# Reading substitutions in a minibinder against a histidine kinase

The starting design is a 74-residue minibinder with two helices facing a Burkholderiaceae histidine kinase.

Target sequence: MTPLLKPFSDSRDLPSLTNLFGETVRSLGFPCYAISRISRTRSRPRPRVDVETICTHYPNNWVQHYLQHDYGSVDPVHRVAFTHCVPYRWSDITVLNRAERRVLGEASDAGLSNGLSIPIHEPAGDVLLVNLSGPRSRACTILDVRLANLISVLFHQELERLRHVPDRGPALHLTPRQRECLHWVAEGKTSWEISVILGISHHTVAYHIAEAMKTLNVHSRTKAAVDASVYGLIQQ

Starting binder: DDDDDDDDDDDDEERRELMKELIRLLLRRFRRFIRRPRRRKDKNSEKSRYIRFRIRFYNSQADAFRRQLRLLER

Co-folded model of the target and the binder:
């Protein structure tokens, strides 16, 4: 068995699995990635795309911008994912409206060049969508695409294996106060608002968020809240 | 350069071998989902319907991977 495949099977928690995935796709020439489970709702007056983020490794400015503008239901990469069963390049997406062109153009300006999406359709109709992108030192070949696809399917199988494990691993332990603070960060609250909600000083709130960020190894309170939600450390 | 040509061929062969190993691994994992579940009570339950749907889904993926593996071995 190649050295790469053995560590995937040995992953015991989501952070270890996503870190390994990230190292692997970077070795294939994709420095940026995001993995989401998406579904379409029958929401009125318009269908919406529900996005469950599994992990992201994108420029922080882009992640914030994307969330601020609620791009999840506008993103043409999501639209194509529901109808395609094979990898597709973002540059090959056709019939783009103005809003869709804006999303792709802004992603490119943010450094998400050479975009490649790998949709993995699940039995219940959801799609696990793997997005790979970023500057490359060499052209992406068909072998790179095929290998990225197989690695993405392996990731999906390991993700499903971990669904039976409630333990998040010792490295991702957050204190109750850290979880409470990140819960309200996920709800869009400032440290002052959180301080009022929890009845503690805003300096204490900032301390708990900073310590949670260290534990999660992130440099943004928003990413800390997203990662904590993805890892099941807080309820959303 | 001759080094560039040699490196590209070695990289392609390494990737093909990795793809074969990945496919074999995935097929072994699919066997767990392809095995028949207990099939009794609750045939029409939401859980039983989901399990049957998963089995058909993973069988279809396994067939596609078996085809890819045959092409890579020849």
């Amino acid at each position: 068995m190649t050295p790469l495949l053995k560590p995937f099977s040995d992953s015991r928690d989501l952070p270890s699995l996503t870190n390994l995935f990230g190292e692997t796709v970077r070795s294939l020439g994709f420095p940026c990635y995001a993995i989401s489970r998406i579904s379409r709702t029958r929401s009125r007056p318009r269908p919406r795309v529900d996005v469950e983020t599994i992990c992201t490794h994108y420029p922080n400015n882009w992640v914030q911008h994307y969330l601020q503008h609620d791009y999840g239901s506008v993103d043409p990469v999501h639209r194509v994912a529901f109808t395609h069963c094979v990898p597709y390049r973002w540059s090959d997406i056709t019939v783009l409206n103005r809003a869709e062109r804006r999303v792709l153009g802004e992603a490119s300006d943010a450094g998400l060049s050479n975009g490649l999406s790998i949709p993995i359709h699940e039995p219940a109709g959801d799609v696990l969508l793997v997005n790979l992108s970023g500057p490359r030192s060499r052209a992406c070949t068909i072998l790179d695409v095929r290998l990225a696809n197989l690695i993405s399917v392996l990731f999906h199988q390991e993700l499903e294996r971990l669904r039976h494990v409630p333990d998040r691993g010792p490295a991702l332990h957050l204190t109750p106060r850290q979880r409470e603070c990140l819960h309200w960060v996920a709800e869009g609250k400032t440290s002052w608002e959180i301080s009022v909600i929890l009845g503690i000083s805003h300096h204490t709130v900032a301390y708990h968020i900073a310590e949670a960020m260290k534990t999660l190894n992130v440099h943004s309170r928003t990413k800390a809240a997203v990662d904590a939600s993805v890892y099941g450390l807080i309820q959303q | 350069d001759d080094d560039d040509d040699d490196d590209d061929d070695d990289d392609d062969e390494e990737r093909r071998e990795l793809m074969k190993e990945l496919i074999r691994l995935l097929l072994r994992r699919f066997r767990r989902f392809i095995r028949r579940p207990r099939r009794r009570k609750d045939k029409n339950s939401e859980k039983s319907r989901y399990i049957r749907f998963r089995i058909r889904f993973y069988n279809s993926q396994a067939d596609a991977f078996r085809r890819q593996l045959r092409l890579l071995e020849r």

On the binder's first helix, L18, M19, L22, I23, L25 and L26 cover a hydrophobic patch that includes target L5, L147, L150 and L154. At its edges, binder R15 pairs with target D144, and binder R29 with target E158. The second helix sets F53, R54 and F57 against target P123, and F65 against target L150 and V153.

All structures and effects on binding here are computed predictions, not measurements. Each mutant is built from and compared with the baseline, the best design so far.

## 1. Y58P

How would Y58P change the binder's engagement with the target? It is predicted to weaken it. Binder Y58 only grazes target H156, yet the mutant cannot be placed reliably. Proline lacks a backbone NH, so the likely cause is damage to the second helix.

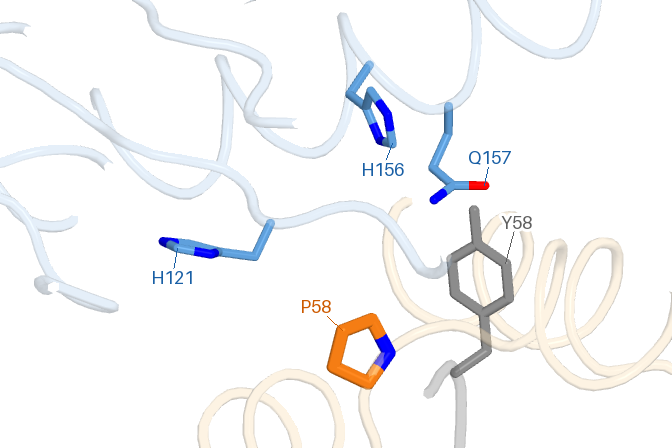
Y58P near target H121, H156 and Q157, with the old side chain gray, the new one orange and target residues blue. Only one of the repeated predictions is pictured each time, with dashes for its possible hydrogen bonds; the text goes by what most predictions agree on, which may be fewer bonds.

## 2. E21A and L26P

What happens to binding with E21A and L26P? Predicted binding gets weaker, and no dependable placement emerges. Binder E21 only brushes target T2 and L5, whereas L26 rests on target L150, V153 and L154. A proline within that helical face is the likelier culprit, though neither substitution is tested alone.

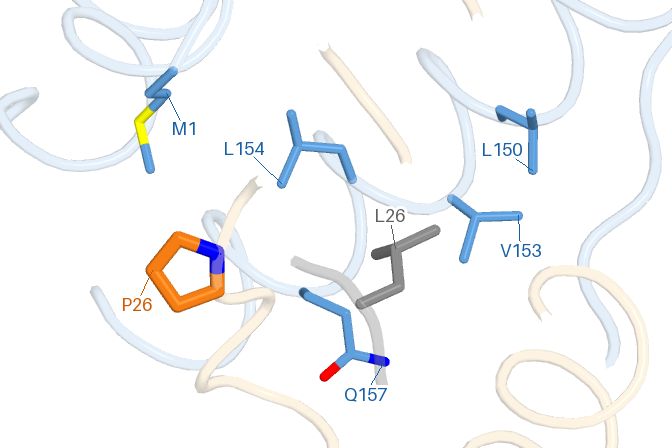
L26P near target L150, V153 and L154, overlaid on the earlier pose.

## 3. R54K

Would I regret ordering R54K? Not really; predicted binding is about the same. Lysine leans on target P123 as arginine does, and both offer a long, positively charged side chain. The baseline keeps R54.

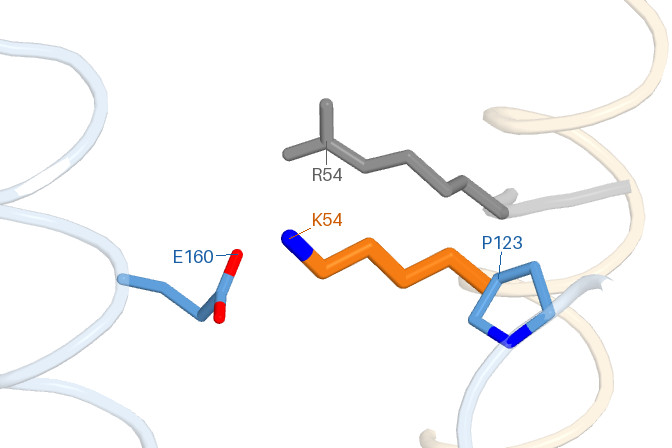
R54K beside target P123 and E160.

## 4. P37Y and F57W

Is binding preserved with P37Y and F57W? It is preserved and improved in the prediction. Like phenylalanine, W57 lies against target P123, but its ring NH can also donate a hydrogen bond, and one forms to the backbone of target H121. Binder Y37 lightly touches target V165, P166 and D167, where proline had no stable contact, and may suit the helix better. The binder repositions, pairing its R54 with target E160. Both substitutions enter the baseline, their shares of the gain unresolved.

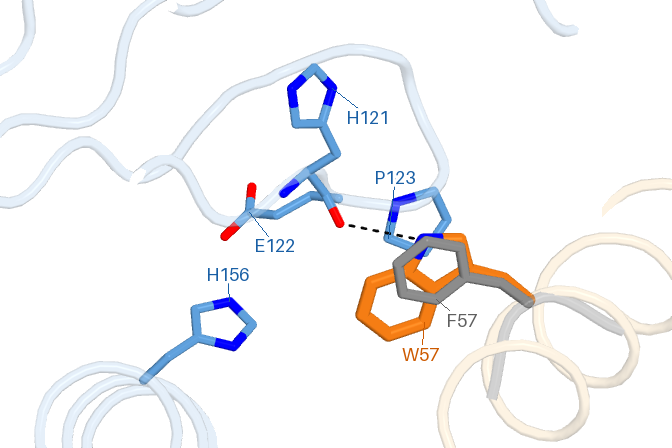
F57W beside target H121, E122, P123 and H156.

## 5. R40L and W57F

How would R40L with W57F change engagement? Modelled engagement stays about level. As the binder shifts, its loop position 40 leaves target R168 for V226, S229 and V230, a largely nonpolar surface suited to leucine. Meanwhile, F57 loses the hydrogen bond to target H121, and binder R54 its salt bridge. Gains and losses may cancel. Neither substitution is kept.

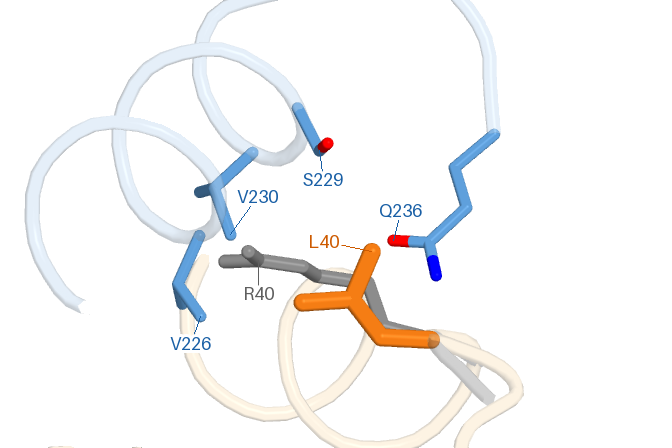
R40L beside target V226, S229, V230 and Q236.

## 6. R36N

What happens if we go with R36N? Binding is expected to weaken. Binder R36 forms a salt bridge with target D167, while the shorter, neutral asparagine finds no lasting partner. Lost reach and charge plausibly explain the decline.

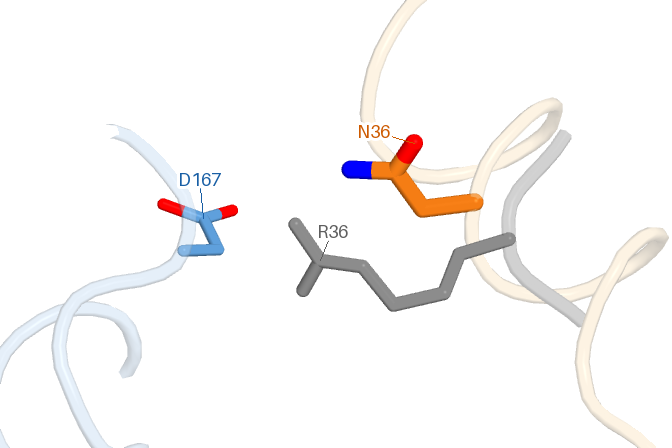
R36N beside target D167.

## 7. F33N

Would I regret ordering F33N? No, predicted binding improves. Binder F33 only skims target Q157 and E160. With the binder slightly differently seated, N33 hydrogen-bonds to target Q157, suggesting that this polar edge suits a small amide better than an aromatic ring. N33 joins the baseline.

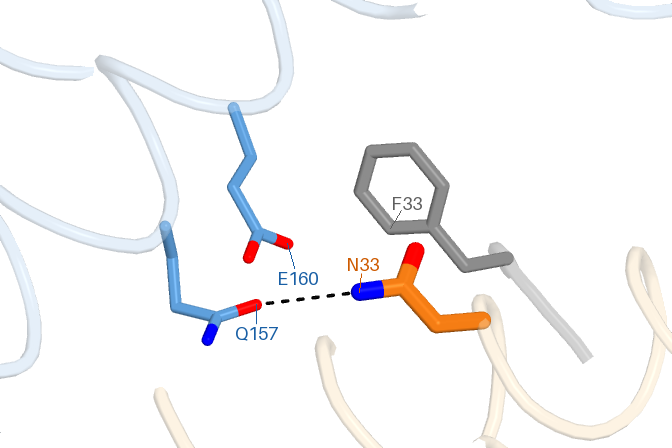
F33N beside target Q157 and E160.

## 8. K47F and W57A

Is binding preserved with K47F and W57A? No, the prediction has it reduced. Binder F47 reaches target V226, where lysine had no regular contact, but A57 gives up tryptophan's hold on target H121 and P123. That loss probably outweighs the gain, although the pair does not separate them.

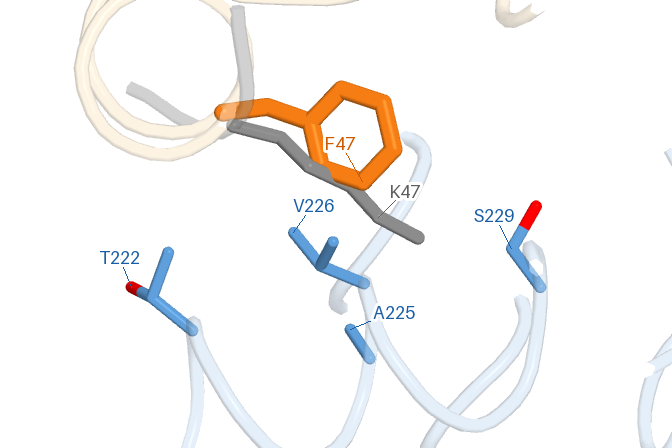
K47F near target T222, A225, V226 and S229.

## 9. L22N

How would L22N change engagement? It leaves predicted engagement roughly unchanged. Binder L22 nestles among target L5, L150 and I151; asparagine instead hydrogen-bonds to the backbone of target L4 and L5. The binder moves, and its L18, M19 and I23 lose some hydrophobic contact. The new bonds may compensate, but the baseline retains leucine.

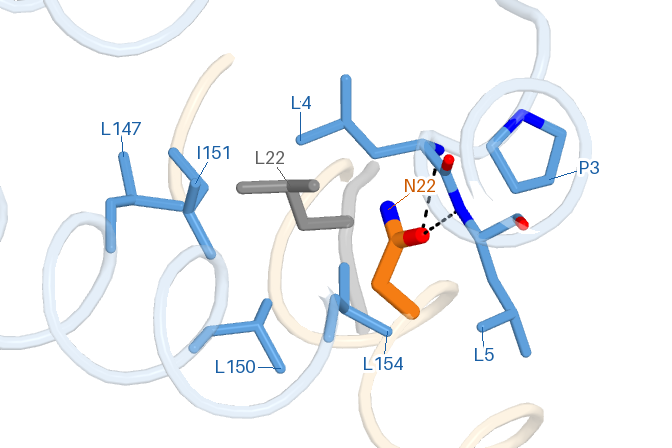
L22N among target P3, L4, L5, L150 and I151.

## 10. W57F

What happens with W57F alone? Computed binding gets weaker. Phenylalanine still meets target P123 but cannot hydrogen-bond to the target H121 backbone, and the binder settles differently. This supports a role for tryptophan in mutant 4, and hints that R40L offsets its loss in mutant 5.

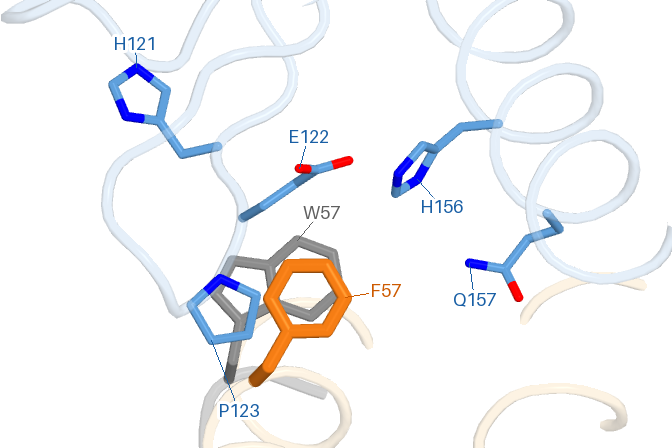
W57F beside target H121, E122, P123 and H156.

## 11. E46R

Would I regret ordering E46R? Not really; expected binding hardly changes. Neither side chain touches the target consistently, so the charge reversal probably has little to act on. E46 stays.

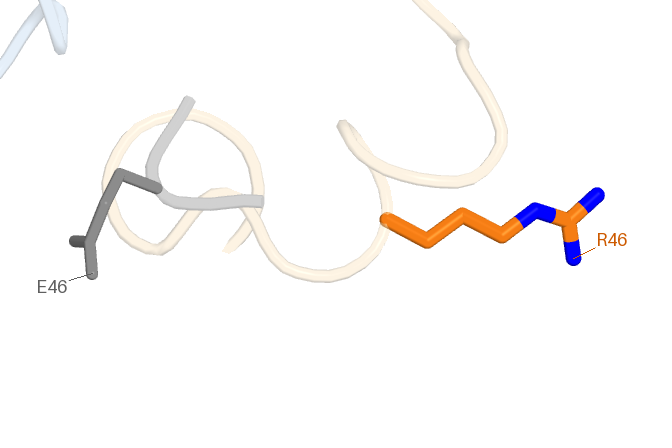
E46R, with no target residue close enough to be drawn.

## 12. N44I and F53L

Is binding preserved with N44I and F53L? No, it is predicted to fall. In the binder's loop, I44 makes only glancing contact with target S229, where asparagine had no steady partner. Binder L53 scarcely reaches target P123, which phenylalanine covers. Aromatic rings stack well on proline, so F53L is the likelier, though unproven, cause.

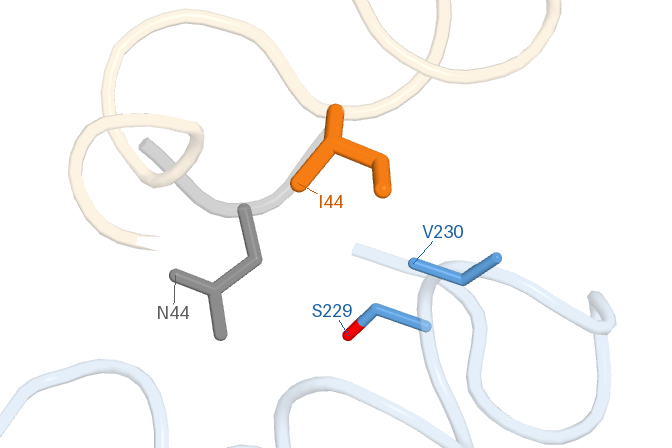
N44I near target S229 and V230.

## 13. M19D and I23F

How would M19D with I23F change engagement? Modelled engagement weakens sharply, and the binder's position becomes uncertain. Binder M19 lies against target R146, L147 and L150, and I23 against target L150. Aspartate would bring charge onto this greasy patch, while phenylalanine may crowd it. Either or both could be responsible.

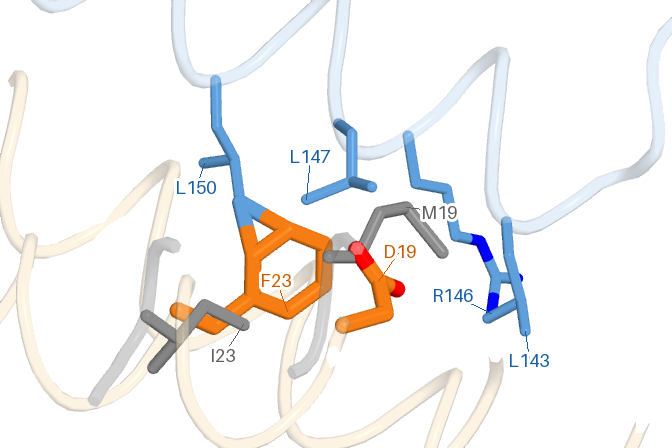
M19D and I23F near target L143, R146, L147 and L150.

## 14. R15H and L22F

What happens if we go with R15H and L22F? Predicted binding gets weaker. Binder H15 keeps contact with target L143 but loses arginine's reach to target L147 and salt bridge to D144. The bulkier F22 exchanges target L5 for L4 and L147. The binder shifts, and its R29 loses a hydrogen bond to target S9. Lost charge pairing and added bulk are both plausible causes.

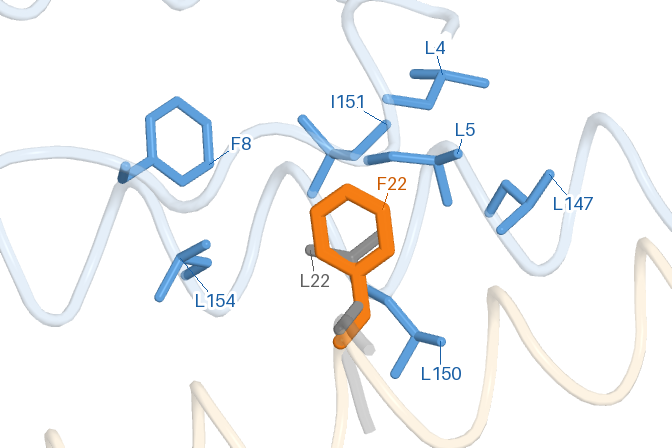
L22F among target L4, L5, L147, L150 and I151.

## 15. R29K

Would I regret ordering R29K? No, binding is predicted to improve. Lysine keeps arginine's hydrogen bond to target S9 and salt bridge to E158, and adds contact with target L154 as the binder adjusts. Its slimmer tip may let the hydrocarbon stem fit closer. K29 enters the baseline.

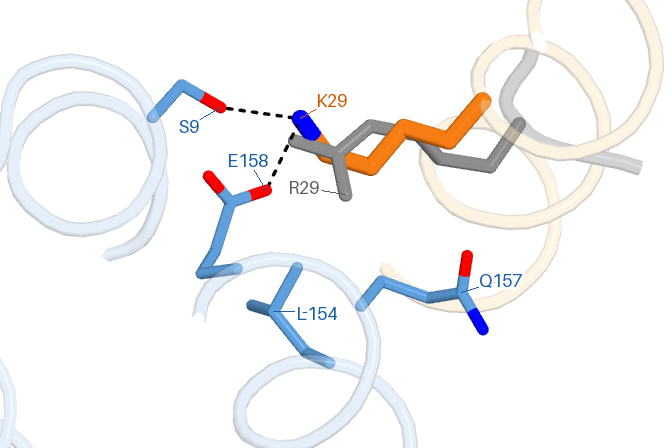
R29K beside target S9, L154, Q157 and E158.

## 16. R36K and R40L

Is binding preserved with R36K and R40L? Yes, and the prediction improves. Binder R36 has no stable partner in this baseline, whereas K36 rests on target V230. Position 40 trades a salt bridge with target D167 for leucine contacts with target V226, S229 and Q236. Binder Y37 now lies on target V226 and V230 and hydrogen-bonds to D227, although binder R54 loses target E160. The substitutions appear to recruit another patch together, and both are kept.

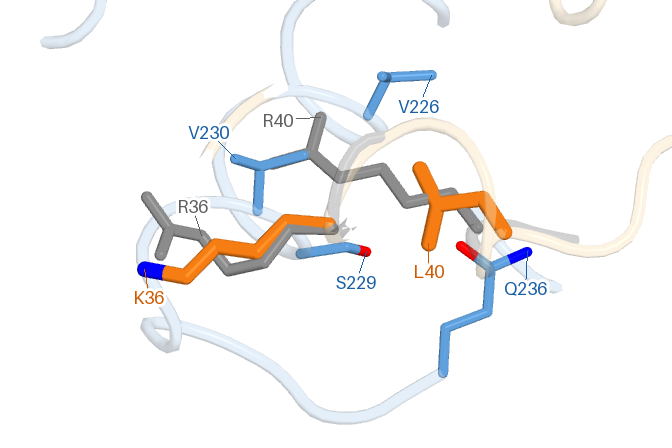
R36K and R40L near target V226, S229, V230 and Q236.

## The resulting design

Mutant 16 is the best overall, carrying R29K, F33N, R36K, P37Y, R40L and F57W. Its predicted binding is far better than the start's, and its interface is modelled with confidence.

Final binder: DDDDDDDDDDDDEERRELMKELIRLLLRKFRRNIRKYRRLKDKNSEKSRYIRFRIRWYNSQADAFRRQLRLLER

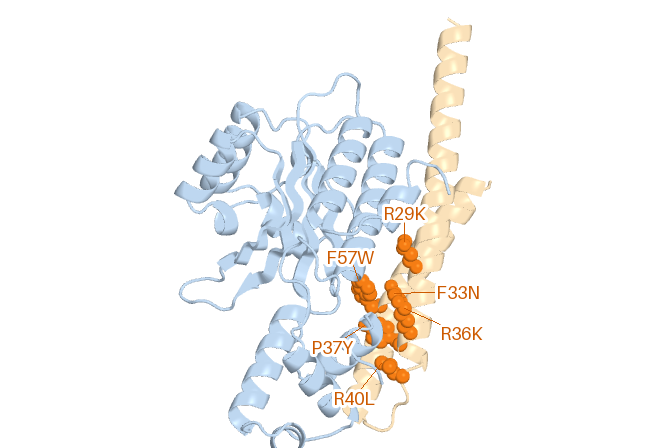
The final complex, with the target pale blue, the binder pale orange and side chains that differ from the start as orange spheres.

## What this target wants

The predictions favor an unbroken first helix with hydrophobic side chains at binder positions 18, 19, 23, 25 and 26, covering the patch around target L147, L150 and L154. Position 22 accepts leucine or asparagine. Along the rim, they favor keeping binder R15 opposite target D144, with lysine at 29 for target E158 and asparagine at 33 for target Q157.

Near target H121 and P123, they favor tryptophan at binder position 57, supplying both a broad ring and a hydrogen-bond donor, and probably an aromatic at 53. Around target V226 and V230, they favor binder K36, Y37 and L40 in combination. In the final model, binder Y50 and R54 also meet target D227, and E46 and K47 reach target T222.

The predictions disfavor proline within the contacting helices, shrinking W57 and shortening position 36 to asparagine. Charge at 19 combined with extra bulk at 23 brings the steepest predicted loss.